# Editing a minibinder against a Bacillales acyl carrier protein

The target is an acyl carrier protein from Bacillales.

Target sequence: MREHDFIAELTDLLEVEPSEFNDTYVLEENENWDSLAHVSVVAMIDEHFGLSLEYRDLRHCKTLGELLKLIEAKTASHAGVSTTP

Starting minibinder: SSLFKLFKSKEEALEAALKNPTKEMLVALAEFDFEEKGLSLKEIEKAIRRNGYIFRKLGFTPEEIIEEVKKQ

Predicted structure:
Amino acid sequence: MREHDFIAELTDLLEVEPSEFNDTYVLEENENWDSLAHVSVVAMIDEHFGLSLEYRDLRHCKTLGELLKLIEAKTASHAGVSTTP
Amino acid sequence: SSLFKLFKSKEEALEAALKNPTKEMLVALAEFDFEEKGLSLKEIEKAIRRNGYIFRKLGFTPEEIIEEVKKQ
């Protein structure tokens, strides 16, 4: 359910139709995928998943699928070493 | 404007904002987007409202951020 809530907020941020927003969606081609959006998304990821992403991690994600894979990878690693309440 | 003096690049400013998102950092990032894209003031206002999540999380309204950007 965390992923569903995150996706919903992300579609609102990028102004994308949910039906078009799948793993192959190219974030880099969306005009709203800008500096503010990057900060907003990192804040969303922190709130929804308890993860602290860095820009260098985010900038390598060209598609939604790549972003979700990054979150999954970080979630697995973070769960083993969490120091945040 | 003032963010350019604090950071050598947009990437450095973005990383700093991601570690410690303050109103000043978010305003400066909006200004980077504005200058990079050549956005009108109305387009900047829309961008700030789209990103209302982060501003509200920090305790600011989009209107407060928009007013700060207008001062630049």

Every structure and binding effect described here is a prediction, and none has been measured.

## 1. R50Q

With R50Q in place, the binder is predicted to underperform the starting design. Binder R50, on helix 4, lies against target L13 and E15, hydrogen-bonds to N32 and the L13 backbone, and forms a salt bridge with D34. Glutamine is shorter and uncharged, probably a poor match for this acidic patch. The variant cannot be placed reliably on the target, so R50 stays.

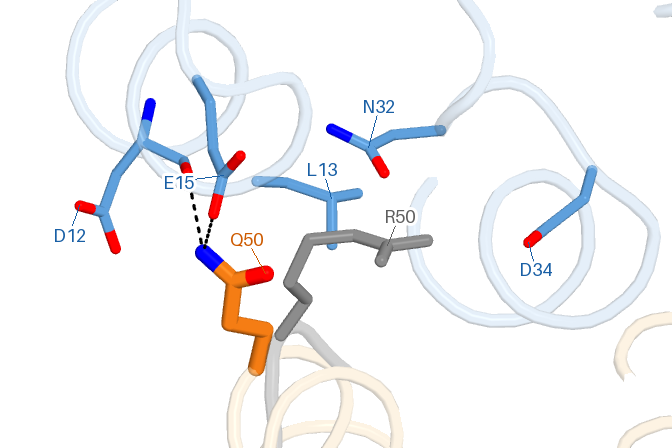
R50Q near target L13, E15, N32 and D34, with the old side chain gray, the new one orange and target residues blue. Dashes in these pictures mark polar contacts in a single prediction; the discussion ignores those that don't recur across predictions.

## 2. L14Y + K57E

All told, the L14Y + K57E variant is predicted to bind more weakly. Binder L14, on helix 2, rests against target S35, H38 and Y55, while binder K57 pairs with target D46 and hydrogen-bonds to the A43 backbone. Tyrosine may crowd the first site and glutamate may be repelled at the second, but the variant's placement is too uncertain to say.

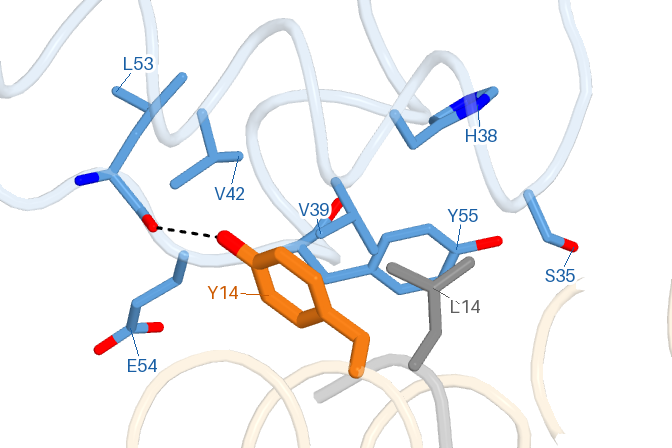
L14Y beside target S35, H38 and Y55.

## 3. K46R

It would seem that K46R leaves predicted affinity higher. Binder K46, on helix 4, has no lasting contact with the target, whereas arginine forms a salt bridge with target E15, plausibly through its longer reach and broader charged tip. Binder E11 also gains a bridge to target R59, though contacts with target L36 and the A37 backbone are lost. K46R is carried forward.

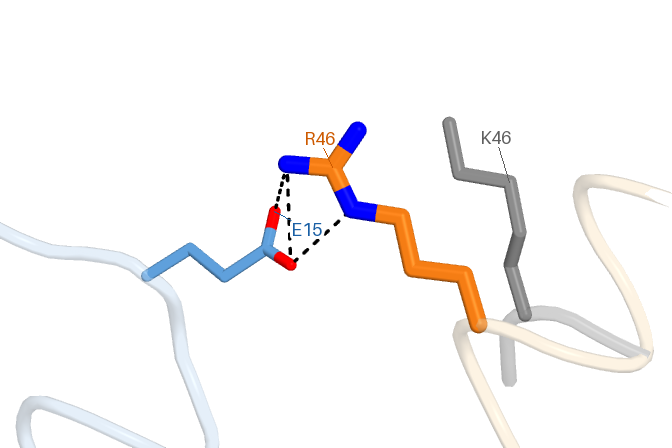
K46R and target E15.

## 4. R50Q

R50Q, now tried alongside R46, appears in the model to impair binding. Glutamine still touches target E15 and finds a hydrogen bond to the D12 backbone, but gives up arginine's contacts with target L13 and N32. Binder N51 also loses its bond to target S40. R50 has no salt bridge to target D34 in this background, so its value likely includes reach and hydrogen bonding as well as charge.

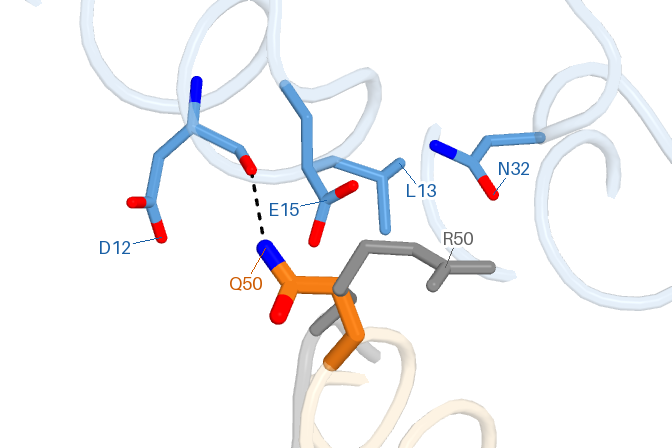
R50Q among target D12, L13, E15 and N32.

## 5. N51W

N51W is predicted to hurt binding severely. Binder N51, on helix 4, sits against target L13 and L36 and hydrogen-bonds to S40. With tryptophan there, no dependable arrangement of the complex emerges. The likely reading is that the large ring does not fit a space that suits a small amide.

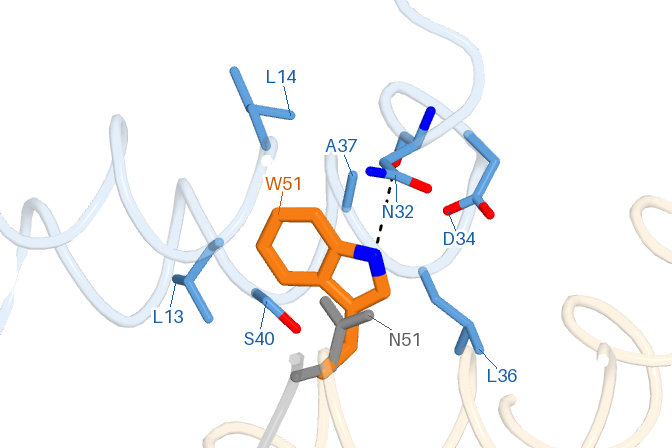
N51W among target L13, L36, A37 and S40.

## 6. E11R

With E11R in place, the binder roughly matches the best design so far in predicted binding. Binder E11, on helix 2, leans on target Y55 and pairs with R59. Arginine keeps the Y55 contact but puts a positive charge beside target R59. That this costs so little suggests the salt bridge contributes little. E11 stays.

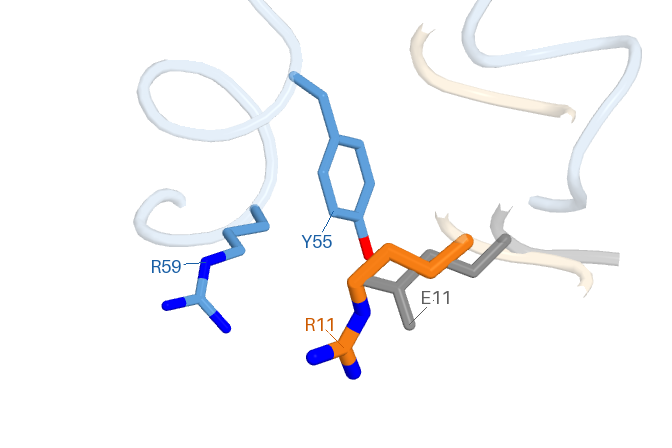
E11R beside target Y55 and R59.

## 7. N51D

All told, the N51D variant is expected to bind more weakly. Aspartate is about the size of asparagine and still touches target L36, but loses the L13 contact and the hydrogen bond to S40. It also brings a negative charge close to target D34. Fitting the space is apparently not enough: the neutral amide, which can donate hydrogen bonds, seems to matter.

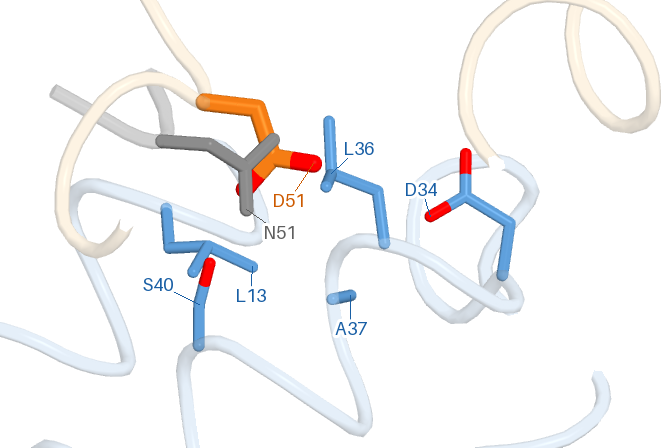
N51D near target L13, D34, L36 and S40.

## 8. N51S

It would seem that N51S leaves computed affinity lower. Serine keeps contact with target L36 but, like aspartate, misses L13 and S40. Because serine is uncharged, repulsion cannot be the whole problem at binder position 51. The shared loss of these contacts is a likelier explanation, and N51 is retained.

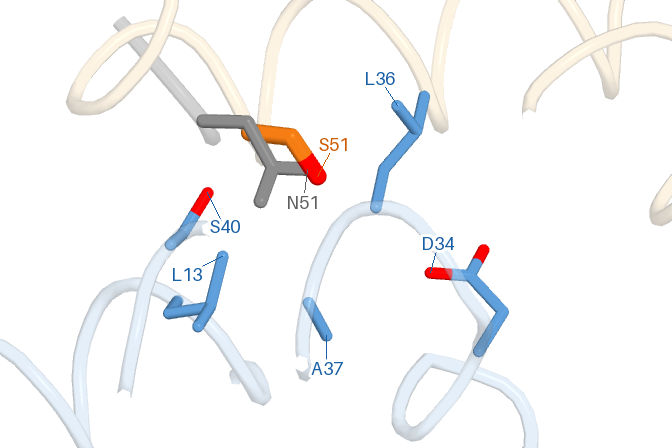
N51S near target L13, L36 and S40.

## 9. K37E + K57M

K37E + K57M appears to impair modelled binding. Binder K37, on helix 3, bridges to target D34 and hydrogen-bonds to the target's E31 backbone, and glutamate does neither. Binder K57, which pairs with target E47 in the best design so far, becomes a methionine lying against target A43. Each edit removes a positive charge facing an acidic residue, and their shares of the loss cannot be separated.

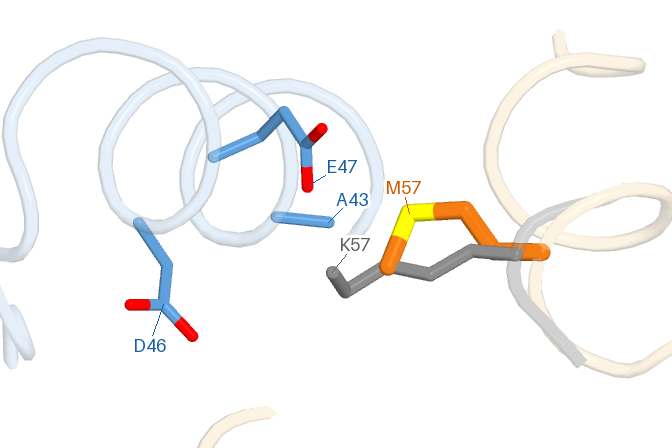
K57M near target A43, D46 and E47.

## 10. L29Q

L29Q seems to hurt predicted binding. Binder L29, on helix 3, touches target S35, and glutamine does too. The only contact lost is the bridge from binder E11 to target R59, which looked dispensable in variant 6, so the contacts do not explain the result. A polar amide may simply be less comfortable than leucine near target L36 and V39.

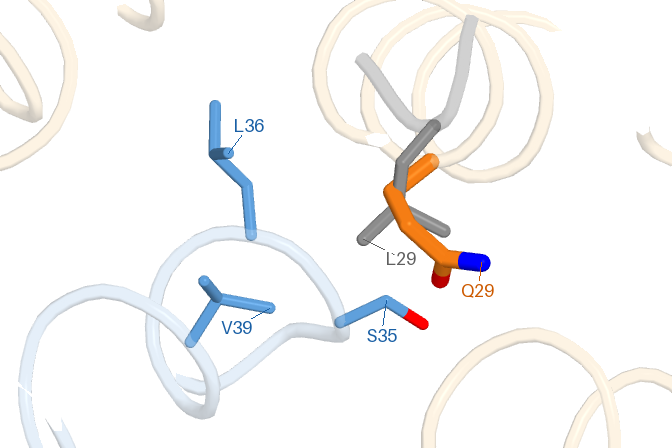
L29Q near target S35, L36 and V39.

## 11. R46E

With R46E in place, the binder is predicted to fall behind the best design so far. The salt bridge from binder R46 to target E15 disappears, and glutamate finds no steady partner. Arginine does better here than either lysine or glutamate, which suggests that the position rewards a positive charge that actually engages target E15.

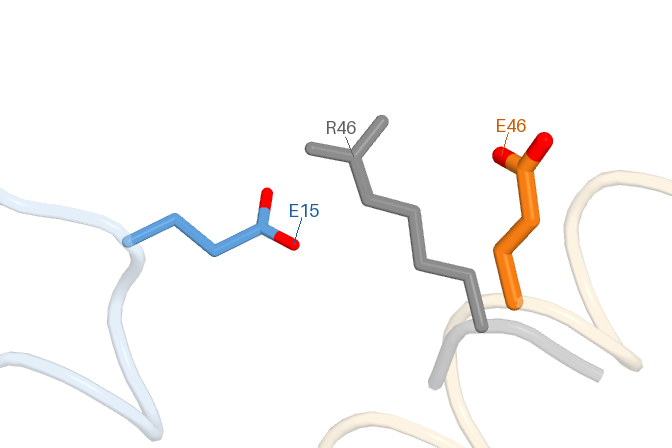
R46E and target E15.

## 12. L18E + N51I

All told, the L18E + N51I variant is predicted to bind far more weakly. Binder L18, on helix 2, covers target V39, V42 and Y55, a largely nonpolar patch ill suited to a carboxylate. Isoleucine at binder position 51 cannot make asparagine's side-chain hydrogen bond to target S40. Either change could be responsible, and the model settles on no trustworthy binding position.

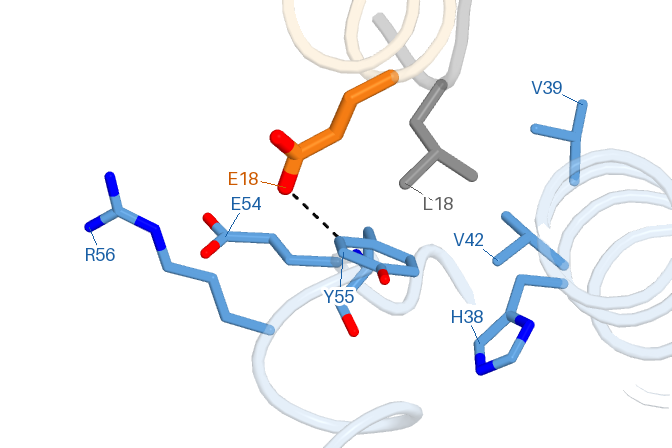
L18E near target V39, V42 and Y55.

## 13. I44R

It would seem that I44R raises predicted affinity. Neither isoleucine nor arginine at binder position 44, on helix 4, makes steady contact with the target, so contacts offer no explanation. Added positive charge might help at a distance against this acidic protein, or the edit might act through the binder's own fold. I44R is carried forward.

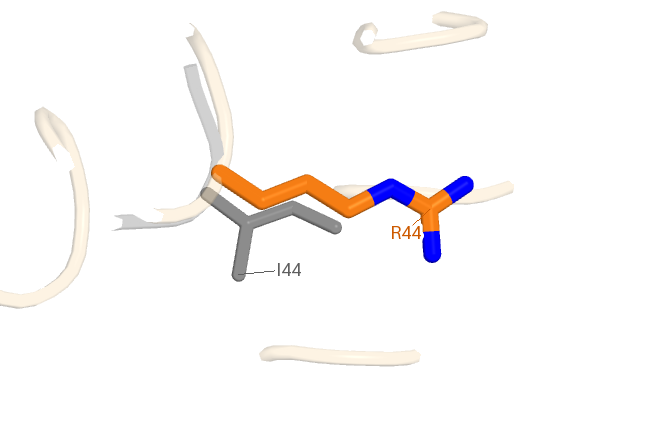
I44R, with no target residue close enough to be drawn.

## 14. D33I

D33I appears in the model to improve binding. Binder D33, on helix 3, hydrogen-bonds to target S35 and to the backbone of S35 and L36, but sits close to the like charge of target D34. Isoleucine gives up those bonds and nestles against all three residues. Target L36 also gains contact with binder L29 while losing binder L26 and F55. Relief of charge repulsion plausibly outweighs the lost bonds, and D33I is carried forward.

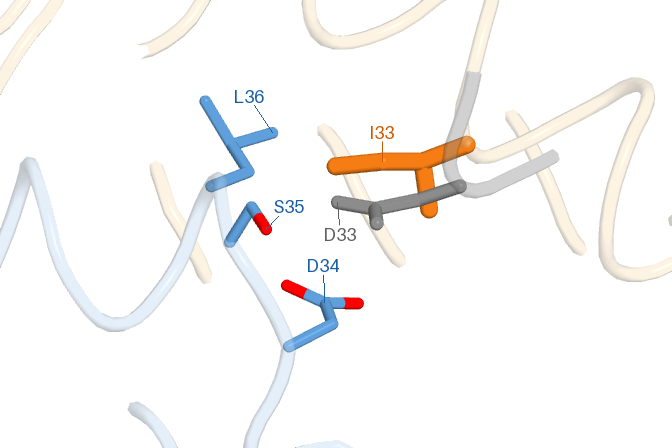
D33I against target D34, S35 and L36.

## 15. I33T

I33T seems to make little difference to predicted binding. Threonine touches only target D34, dropping isoleucine's contacts with S35 and L36, while binder K10 picks up a hydrogen bond to target S35. Since a smaller, polar residue does about as well, the gain from D33I probably owes more to removing the negative charge than to adding nonpolar surface. I33 stays.

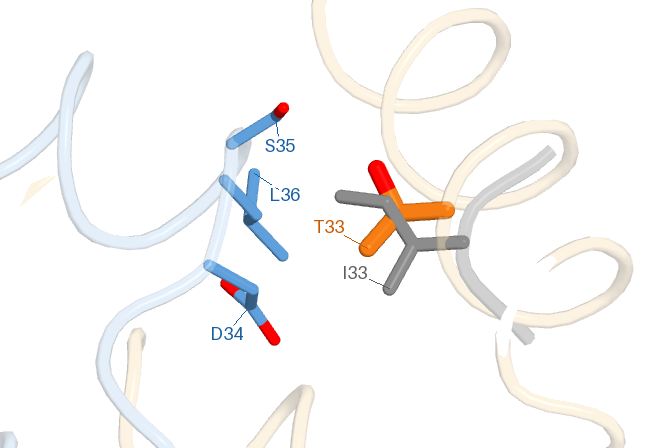
I33T near target D34, S35 and L36.

## 16. S2K + K10L

With S2K + K10L in place, the binder is expected to underperform the best design so far. Binder position 2, on helix 1, has no stable target contact as serine or lysine. On helix 2, K10 only grazes target S35, and leucine meets it more fully. Binder R50 regains its bridge to target D34, while binder A17 loses contact with target V39. These mixed shifts do not clearly account for the decline or single out either edit.

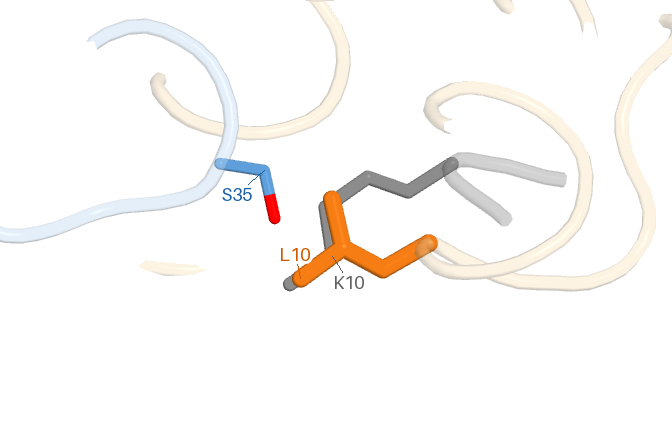
K10L beside target S35.

## 17. M25I + E31L

All told, the M25I + E31L variant is predicted to bind more strongly. Both binder positions lie on helix 3, and neither steadily touches the target before or after. Binder L18 even loses contact with target V42, and binder L26 with target V39, so the interface does not explain the gain. Better internal packing or reduced negative charge are possibilities. Both edits are carried forward, with neither credited alone.

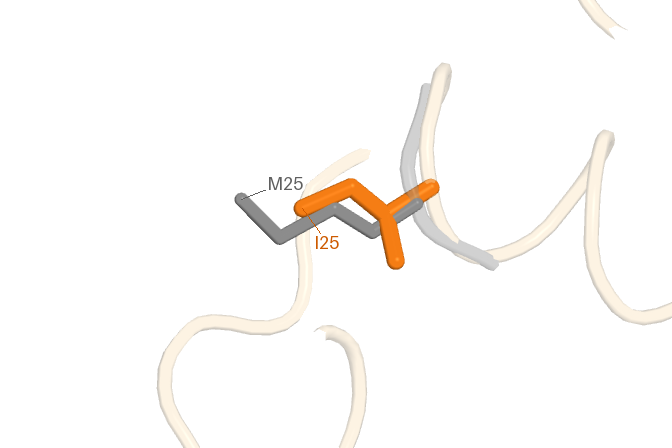
M25I, with no target residue near enough to be drawn.

## 18. R46Y + R50H

It would seem that R46Y + R50H leaves predicted affinity much lower. Tyrosine at binder position 46 still touches target E15, but offers a hydrogen bond in place of the salt bridge. Histidine at position 50 only brushes target L13 and E15 and loses the bond to N32. Binder N51 also parts from target L36. Stripping both arginines from one acidic patch is the likely cause, though the cost of each edit is unknown.

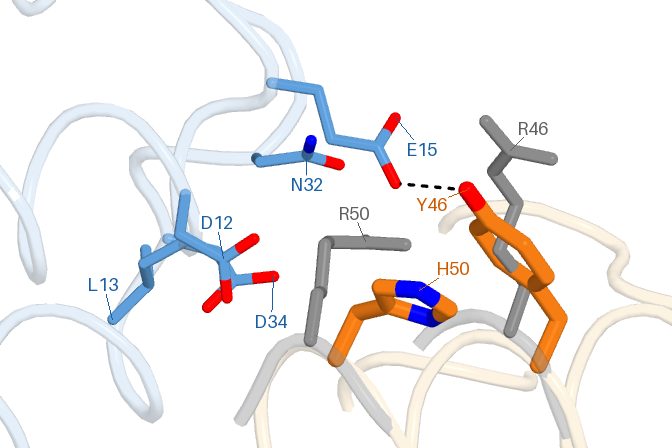
R46Y + R50H near target L13, E15 and N32.

## The resulting design

The best design overall is variant 17, which carries M25I + E31L + D33I + I44R + K46R. It is predicted to bind far better than the starting design, with a confidently modelled interface.

Final sequence: SSLFKLFKSKEEALEAALKNPTKEILVALALFIFEEKGLSLKERERAIRRNGYIFRKLGFTPEEIIEEVKKQ

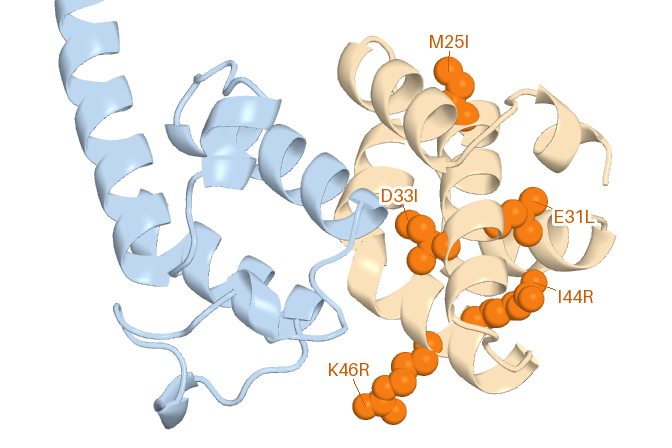
The final complex, with the target pale blue, the binder pale orange and the side chains that differ from the start as orange spheres.

## What this target wants from a binder

The predictions favor positive side chains facing the target's acidic residues. The clearest cases are binder R46, paired with target E15, and binder R50, spanning target L13, E15 and N32. Binder K37 and K57 bridge to target D34 and E47, although they were changed only in combined edits.

At binder position 51 they favor asparagine, which fits against target L13 and L36 and hydrogen-bonds to S40. Larger, smaller and acidic replacements all fare worse. Position 33, beside target D34, does best uncharged, with isoleucine and threonine about equal.

Nonpolar side chains supply much of the remaining modelled interface. Binder L14, A17 and L18 cover target S35, V39 and Y55, and binder L29, where leucine beats glutamine, meets target S35 and L36. Binder Y53 lies against target E9, A43, M44 and E47, and binder I54 against target S40, though neither was varied.

The predictions argue against acidic side chains near target E15 or D34, bulk at binder position 51, and shorter substitutes for R50. Binder position 11 tolerates a charge reversal. Positions away from the interface also deserve attention, since I44R and M25I + E31L improve predicted binding without any steady target contact.